Designing a helical minibinder for prefoldin subunit beta

The binder covers a long surface formed by two helices of prefoldin subunit beta from Methanobacteriales, together with the chain's ends. Leucine, methionine and phenylalanine lie here among many glutamines and glutamates.

Target sequence: MELPQNVQHQLAQFQQLQQQAQAISVQKQTVEMQINETQKALEELSRAADDAEVYKSSGNILIRVAKDELTEELQEKLETLQLREKTIERQEERVMKKLQEMQVNIQEAMKGAGINPGMGN

Starting binder, 77 residues: ASSPEEILYILIMGLIALQIGLFKMRRSISRDRDKDDARRRRGDDHHDHDHGHDIRERVEELSKIAQAFFLLLLALA

Computed backbone of the complex, before any changes:
Amino acid sequence: MELPQNVQHQLAQFQQLQQQAQAISVQKQTVEMQINETQKALEELSRAADDAEVYKSSGNILIRVAKDELTEELQEKLETLQLREKTIERQEERVMKKLQEMQVNIQEAMKGAGINPGMGN
Amino acid sequence: ASSPEEILYILIMGLIALQIGLFKMRRSISRDRDKDDARRRRGDDHHDHDHGHDIRERVEELSKIAQAFFLLLLALA
């Protein structure tokens, strides 16, 4: 069975876009995980004494920091991650619209090639 | 007695619709987690978090399977 070249091209484009959609989903899952971890760290930090010795991980070492300084650092990280999450959500919406447009385009290309339901000969 | 062209159309369009539907489901699952996180920050009780994990894993598996079938169709074409 051979498909016309224009249909084959559009199917390849759809697959490429679907791979982009998968990559965006993975990126969102990673950012969601980082947000959750940062929120948990802020919750645990809020329970520590004001003069507690707290440490942050930097590569393979632990660095002592003041509780207040780490709290501010984590709040800034959380805000940055939340902004990135919103950007990824806009990317998801755009990819969804492109996928739906390609679905229609592929359907039309297949009909133009005589590949559709109800073509009974 | 369906024609080969009708079978090909159904397979291609069905796989496309499946992949789009699975992408929609992934987005819906993420939005539910945002609501659960807000409740947890306010200290509200949560009873149904386990369903979200199972559904996400099933959706990811189905997405991989649908991609594999779509790639197989492209290789045969």

Every structure and every verdict on binding here is computed, not measured. Each candidate is compared with the parent, the best design so far, and its substitutions carry forward only if it ranks better. Substituted residues belong to the binder; the partners they contact belong to the target.

Candidate 1 has leucine in place of Lys24, which rests on target Met96, and threonine in place of Ser30, which touches Lys28 and hydrogen-bonds to Glu32. How does it fare?

Result: It ranks worse. Both new residues keep their packing partners, but Thr30 lacks the bond to Glu32, a possible cause.

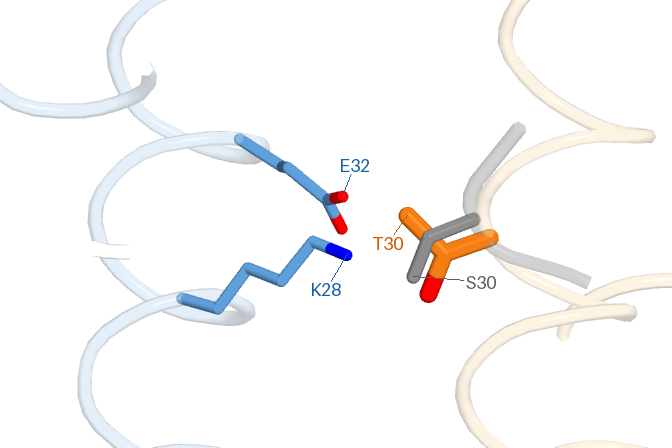
Threonine (new, orange) in place of binder Ser30 (old, gray), with target Lys28 and Glu32 in blue. Here and below, any dashes link polar atoms that lie close in one sampled model; the text follows the consensus of the predictions, so the two can differ.

Candidate 2 puts leucine in place of both Met13 (against Gln103 and Gln107) and Arg26 (hydrogen-bonded to Gln22), glutamate in place of Arg31 (no steady partner), and alanine in place of Gln67 (glancing contacts). What happens?

Result: Predicted binding is essentially unchanged. Leu13 trades Gln103 for Met110, and Leu26 only grazes Ser25. Arginine's bond to Gln22 seems dispensable.

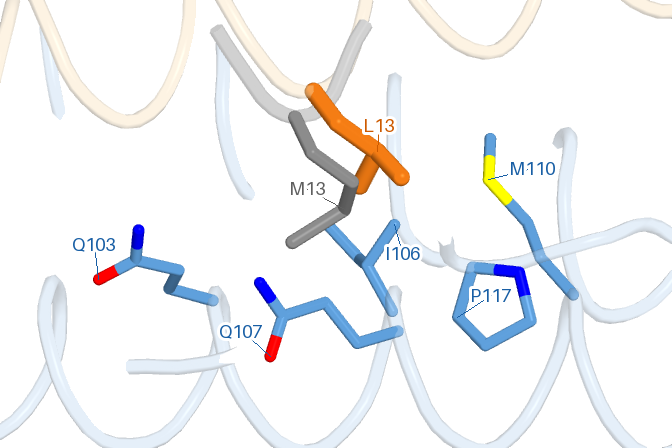
Leucine in place of Met13, near target Gln103, Gln107 and Met110.

Binder Tyr9 hydrogen-bonds to Gln107 and lies against Met110 and Ile115 through Pro117. What if candidate 3 has histidine in its place, tyrosine in place of both Arg27 (salt-bridged to Glu92) and Phe70 (against Leu11, Phe14 and Gln15), and phenylalanine in place of Asp37 (grazing Gln39)?

Result: It ranks about level. His9 loses Gln107 but reaches Leu3, and Phe37 meets Gln39. Tyr27 gives up the salt bridge and hydrogen-bonds to Glu93, while Tyr70 bonds to Leu11's backbone. Gains and losses may cancel.

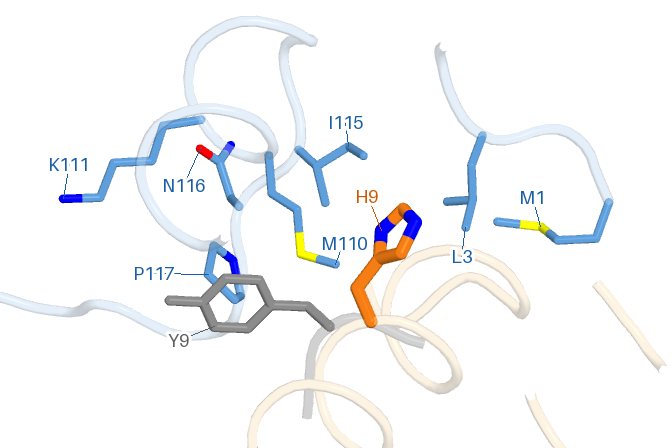
Histidine in place of Tyr9, near target Leu3, Met110 and Ile115.

Candidate 4 takes valine in place of that same Tyr9 and leucine in place of Lys24, Met96's neighbour. Where does it rank?

Result: Predicted affinity falls. Leu24 keeps Met96, and Val9 keeps Met110, Ile115 and Pro117. Valine may be too short, reaching neither Gln107, as tyrosine does, nor Leu3, as histidine does.

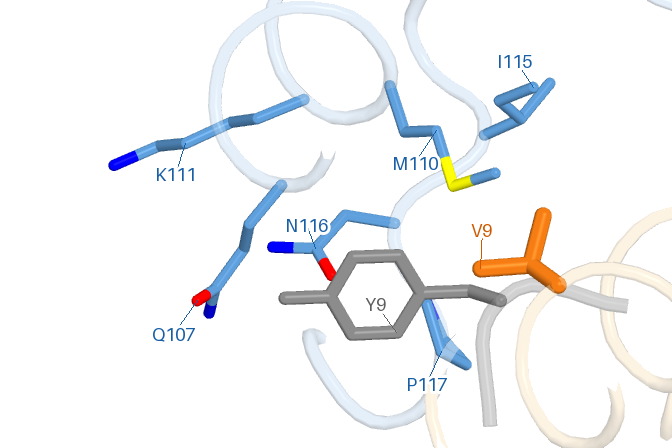
Valine in place of Tyr9, near target Gln107, Met110 and Pro117.

Binder Ile20 sits against Phe14, Leu99, Gln100 and Gln103. Candidate 5 has glutamine in its place, isoleucine in place of Glu5 (grazing Ile115), phenylalanine in place of Leu74 (on Leu11 and Gln15), and tryptophan in place of Ala77 (on Leu3). What follows?

Result: It ranks far worse, with no reliable model of the complex. A polar amide may suit the oily Phe14 and Leu99 poorly, though the other substitutions could contribute.

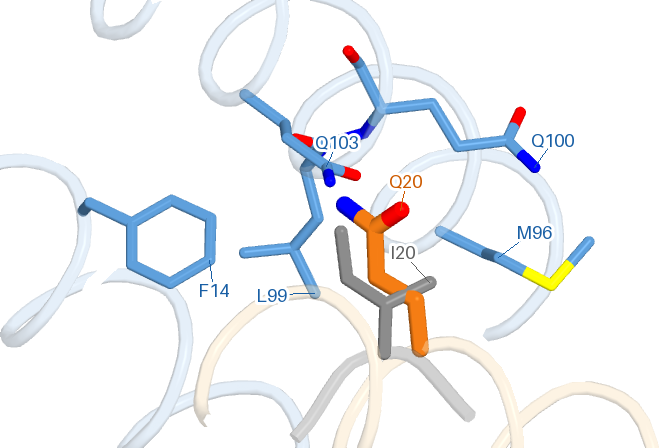
Glutamine in place of Ile20, near target Phe14 and Leu99.

Candidate 6 carries methionine in place of Ile12 (on Leu11 and Met110), plus three substitutions at Phe14's neighbours: valine in place of Gln19, lysine in place of Ile20, and glutamate in place of Phe70. How does it compare?

Result: Predicted binding is greatly reduced, and the binder shifts. Lys20 hydrogen-bonds to Gln100 and Gln103 but leaves Phe14; Met12 loses Met110, Val19 loses Gln18, and Glu70 loses Leu11. Placing charges around a hydrophobic patch is probably costly.

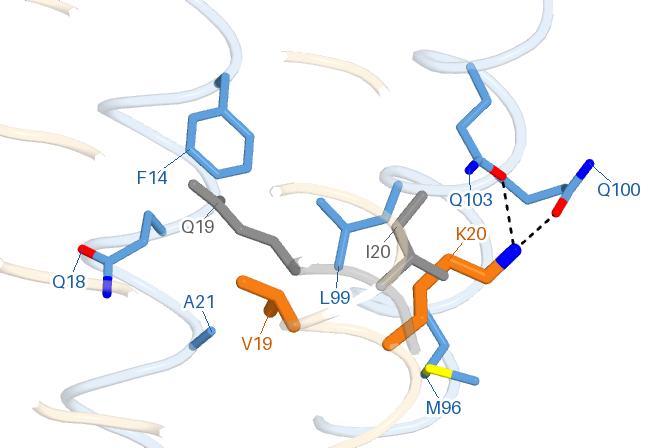
Lysine in place of Ile20 and valine in place of Gln19, near target Phe14, Gln100 and Gln103.

What about candidate 7, with leucine in place of Glu6 (touching Pro117, bonded to Gly118's backbone), tyrosine in place of both Leu8 (on Met1 and Leu3) and Phe23 (on Ala21, Glu92, Met96 and Leu99), and arginine in place of Glu60 (grazing Gln29)?

Result: It is expected to be a much weaker binder, and its position is uncertain. Tyr23's hydroxyl might fit badly in a largely nonpolar site, but no contacts are available to confirm this.

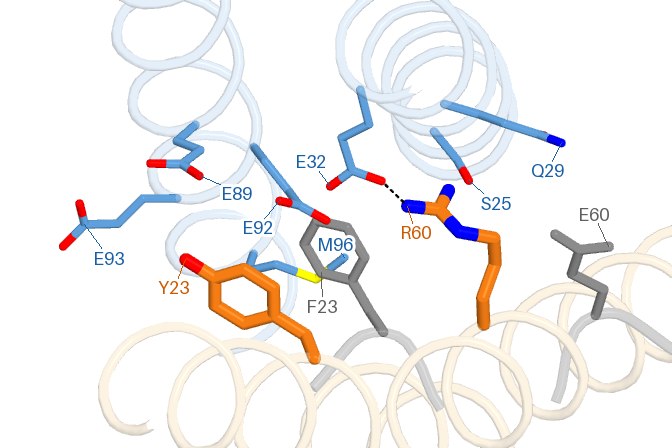
Tyrosine in place of Phe23 and arginine in place of Glu60, near target Gln29, Glu92 and Met96.

Candidate 8 has phenylalanine in place of both Met13 (on Gln103 and Gln107) and Gln19 (on Phe14 and Gln18), and methionine in place of both Phe70 and Leu74 (each on Leu11 and Gln15). What is the effect?

Result: The set is predicted to diminish binding sharply, leaving no dependable pose. All the newcomers are hydrophobic, so shape probably matters as well as oiliness.

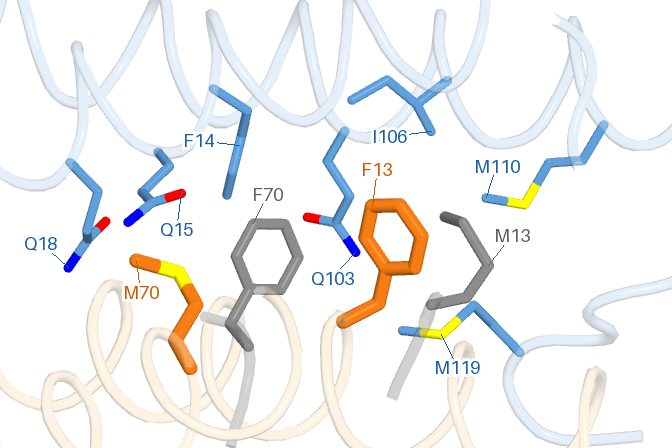
Phenylalanine in place of Met13 and methionine in place of Phe70, near target Phe14, Gln15 and Gln103.

Candidate 9 combines histidine in place of Tyr9 and methionine in place of Ile12 (both on Met110), leucine in place of Lys24 (on Met96), and glutamine in place of Arg26 (bonded to Gln22). Does the prediction move?

Result: Predicted affinity holds about steady. His9 touches Leu3 and Met110, Met12 keeps only Leu11, and Leu24 and Gln26 retain their partners. A new bond from binder Ser63 to Gln22 may offset losses. Leu24 evidently does not always bring a drop.

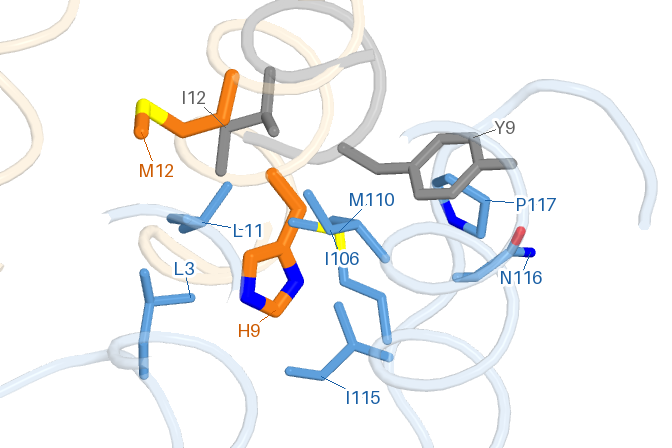
Histidine in place of Tyr9 and methionine in place of Ile12, near target Leu3, Leu11 and Met110.

How does candidate 10 do, with tyrosine in place of Glu6 and histidine in place of Tyr9 (both on Pro117), arginine in place of Lys24 (on Met96), and proline in place of Leu76 (grazing Met1)?

Result: It ranks far worse and cannot be placed reliably. His9 is tolerated in other candidates, so suspicion falls on the rest, including proline, which disrupts helices.

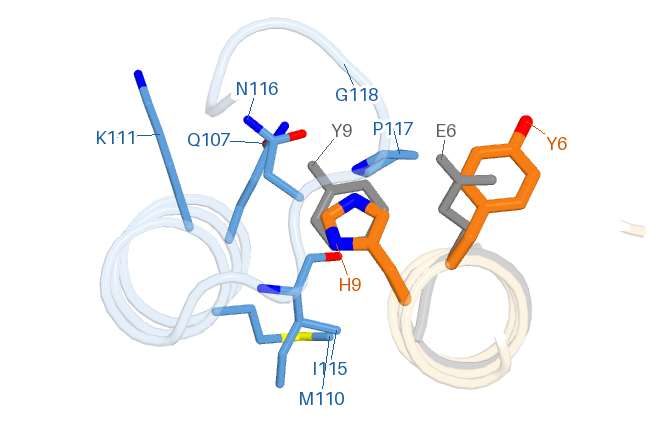
Histidine in place of Tyr9 and tyrosine in place of Glu6, near target Met110, Pro117 and Gly118.

Candidate 11 has alanine in place of Pro4 (grazing Met1), glutamate in place of Ile12 (on Leu11 and Met110), and methionine in place of both Phe70 and Leu71 (each on Gln15). What is predicted?

Result: Predicted affinity falls steeply, and the pose is unresolved. Burying Glu12's charge between nonpolar side chains is one likely cause; losing the ring at 70 is another.

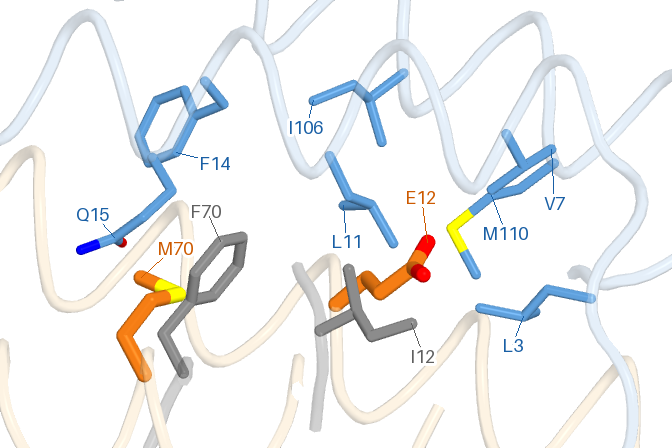
Glutamate in place of Ile12 and methionine in place of Phe70, laid onto the parent's pose near target Leu11, Phe14 and Met110.

Candidate 12 uses leucine in place of Arg26 (bonded to Gln22), arginine in place of Glu61 and asparagine in place of Lys64 (neither with a steady partner), and tyrosine in place of Phe70 (on Leu11, Phe14 and Gln15). How does it rank?

Result: It ranks better and becomes the parent. Tyr70 keeps the ring's contacts and hydrogen-bonds to Leu11's backbone, while Asn64 takes over bonding to Gln22. Leu26 and Arg61 hardly engage. The new bonds plausibly help, but neither is isolated, and Tyr70 also appears in the level candidate 3.

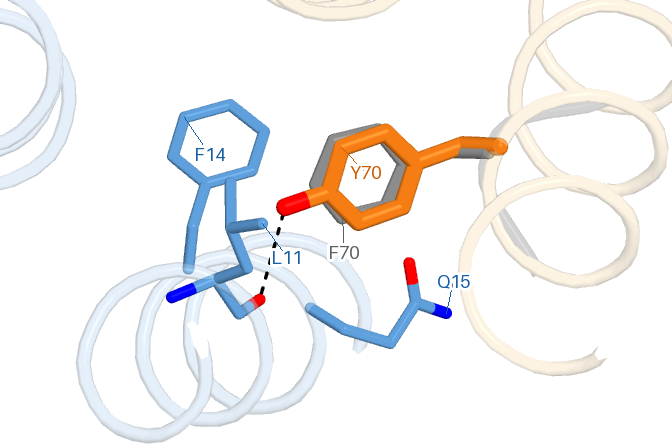
Tyrosine in place of Phe70, near target Leu11, Phe14 and Gln15.

In this parent, Glu5 touches target Met1 and Ile115, and Arg56 touches Gln29. What does candidate 13 do with phenylalanine in place of Glu5 and glutamine in place of Arg56?

Result: Predicted binding is reduced. Phe5 finds no additional partner, and the shorter Gln56 only brushes Gln29, which may explain the drop.

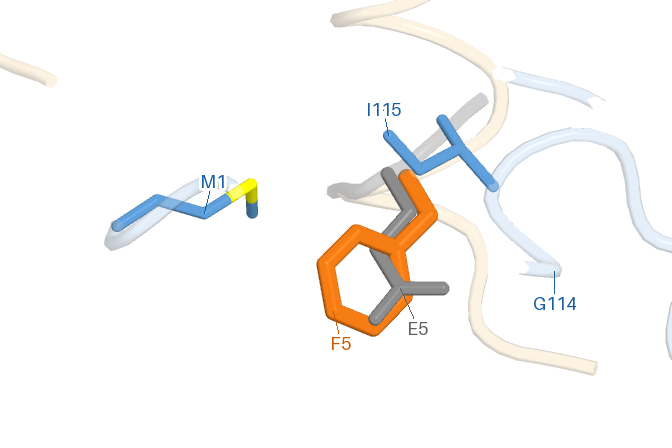
Phenylalanine in place of Glu5, near target Met1 and Ile115.

Candidate 14 has methionine in place of Ile16 (on Phe14, Gln103 and Ile106), tyrosine in place of Gln19 (on Phe14 and Gln18), lysine in place of Ser30 (bonded to Glu32), and arginine in place of Gln67 (glancing contacts). Which way does it go?

Result: It is expected to be a weaker binder. Met16 keeps its partners, and Arg67 rests on Gln18 and Gln22. Tyr19 bonds to Gln18's backbone but leaves Phe14, and Lys30 loses Glu32. Those losses may outweigh the gains.

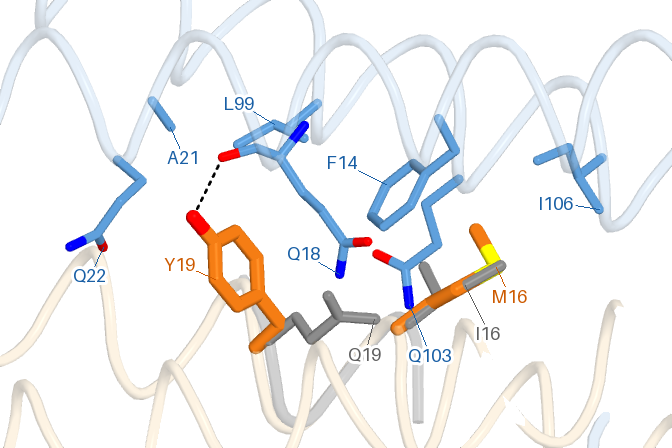
Methionine in place of Ile16 and tyrosine in place of Gln19, near target Phe14, Gln18 and Ile106.

Neither Ile10 nor Gly14 of the binder steadily contacts the target. What if candidate 15 puts glycine in place of Ile10 and arginine in place of Gly14?

Result: Predicted affinity rises, making this the parent. Gly10 forms a backbone-to-backbone hydrogen bond with Pro117, and Arg14 lies against Met119. Removing a side chain may let the target's tail approach while arginine supports it, though the two are untested separately.

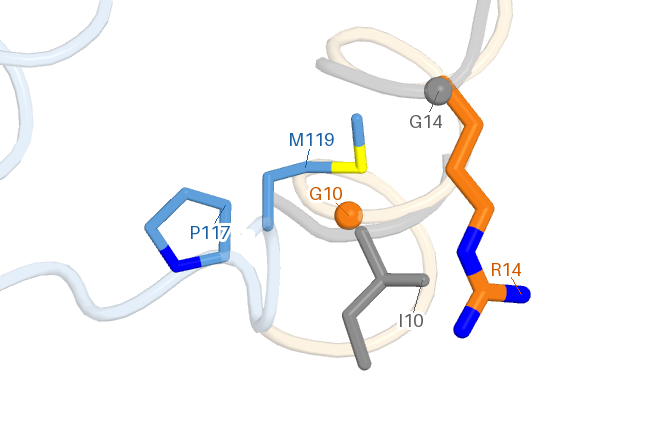
Arginine in place of Gly14 and glycine in place of Ile10, near target Pro117 and Met119.

Candidate 16 has glutamate in place of Ser2 and arginine in place of Ala38, both without steady partners. What comes of it?

Result: Predicted binding is about unchanged. Glu2 merely skims the target's tail and Arg38 stays unengaged, so both are probably too peripheral to matter.

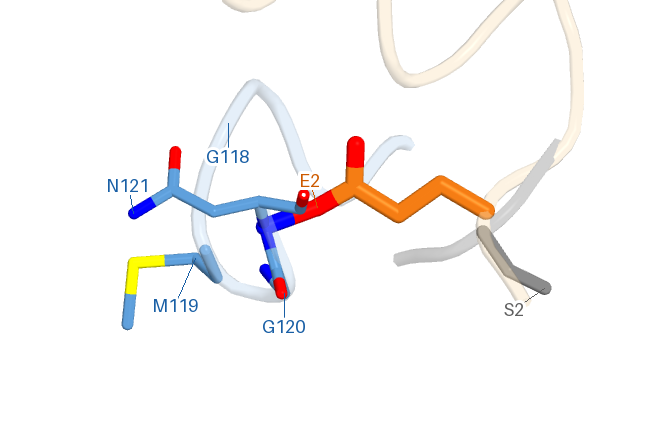
Glutamate in place of Ser2, near target Gly118, Met119 and Asn121.

Binder Met13 now touches Ile106, Gln107, Met110, Pro117 and Met119. How does candidate 17 fare with tryptophan in its place, phenylalanine in place of Ile16 (on Phe14, Gln103 and Ile106), tyrosine in place of Asn64 (bonded to Gln22), and aspartate in place of Leu71 (on Gln15)?

Result: It ranks far worse. Trp13 and Phe16 keep the old partners and Asp71 bonds to Gln15, but Tyr64 loses the Gln22 bond and binder Tyr9 leaves Met110 and Ile115. The large rings may crowd this region.

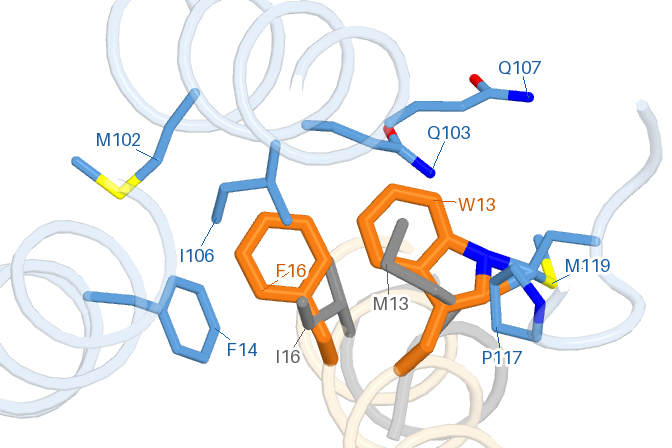
Tryptophan in place of Met13 and phenylalanine in place of Ile16, near target Phe14, Ile106 and Pro117.

Candidate 18 has serine in place of Phe23 (on Ala21, Glu92, Met96 and Leu99), tyrosine in place of Arg27 (salt-bridged to Glu92), methionine in place of Arg56 (on Gln29), and isoleucine in place of Leu74 (on Leu11). What results?

Result: Predicted binding is greatly reduced, with no trustworthy pose. Tyr27 is tolerated in candidate 3, so the hollow that serine would leave at 23 is a likelier, though unproven, cause.

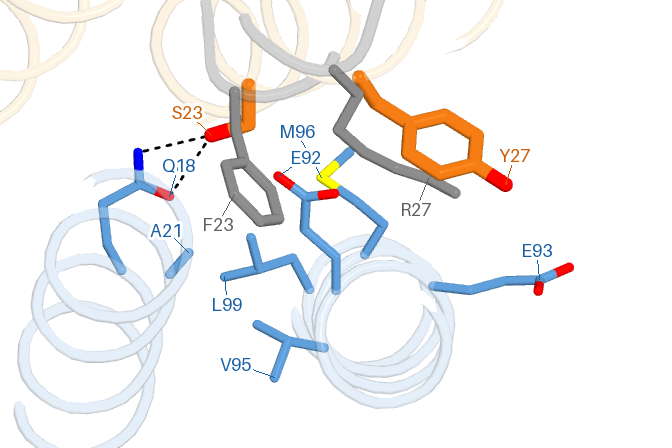
Serine in place of Phe23 and tyrosine in place of Arg27, near target Glu92, Met96 and Leu99.

The best design is candidate 15, which has a confidently predicted interface and ranks above the start. It carries Gly10, Arg14, Leu26, Arg61, Asn64 and Tyr70.

Final sequence: ASSPEEILYGLIMRLIALQIGLFKMLRSISRDRDKDDARRRRGDDHHDHDHGHDIRERVERLSNIAQAFYLLLLALA

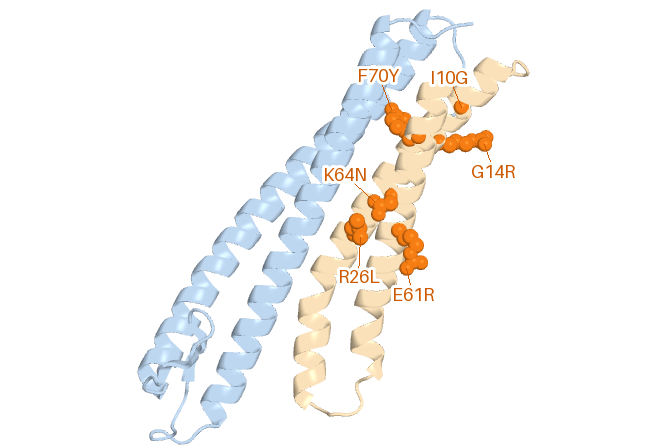
The final complex, target pale blue and binder pale orange, with side chains that differ from the start as orange spheres.

The predictions favor a hydrophobic stripe of binder Met13, Ile16, Ile20 and Phe23, running from target Met110 and Ile106 past Phe14 to Leu99 and Met96. They also favor rings at binder positions 9 and 70, with Tyr70 reaching target Leu11's backbone, and Gly10 with Arg14 beside the target's tail. Along the polar edges, they favor short hydrogen-bonding side chains: binder Ser30 for target Glu32, and binder Asn64 for target Gln22. Binder Arg27 pairs with target Glu92 but appears replaceable.

Although these substitutions always come in groups, the predictions argue against charges at binder positions 12, 20 and 70, a polar residue at 20, bulky rings at 13 and 16, and giving up Phe23.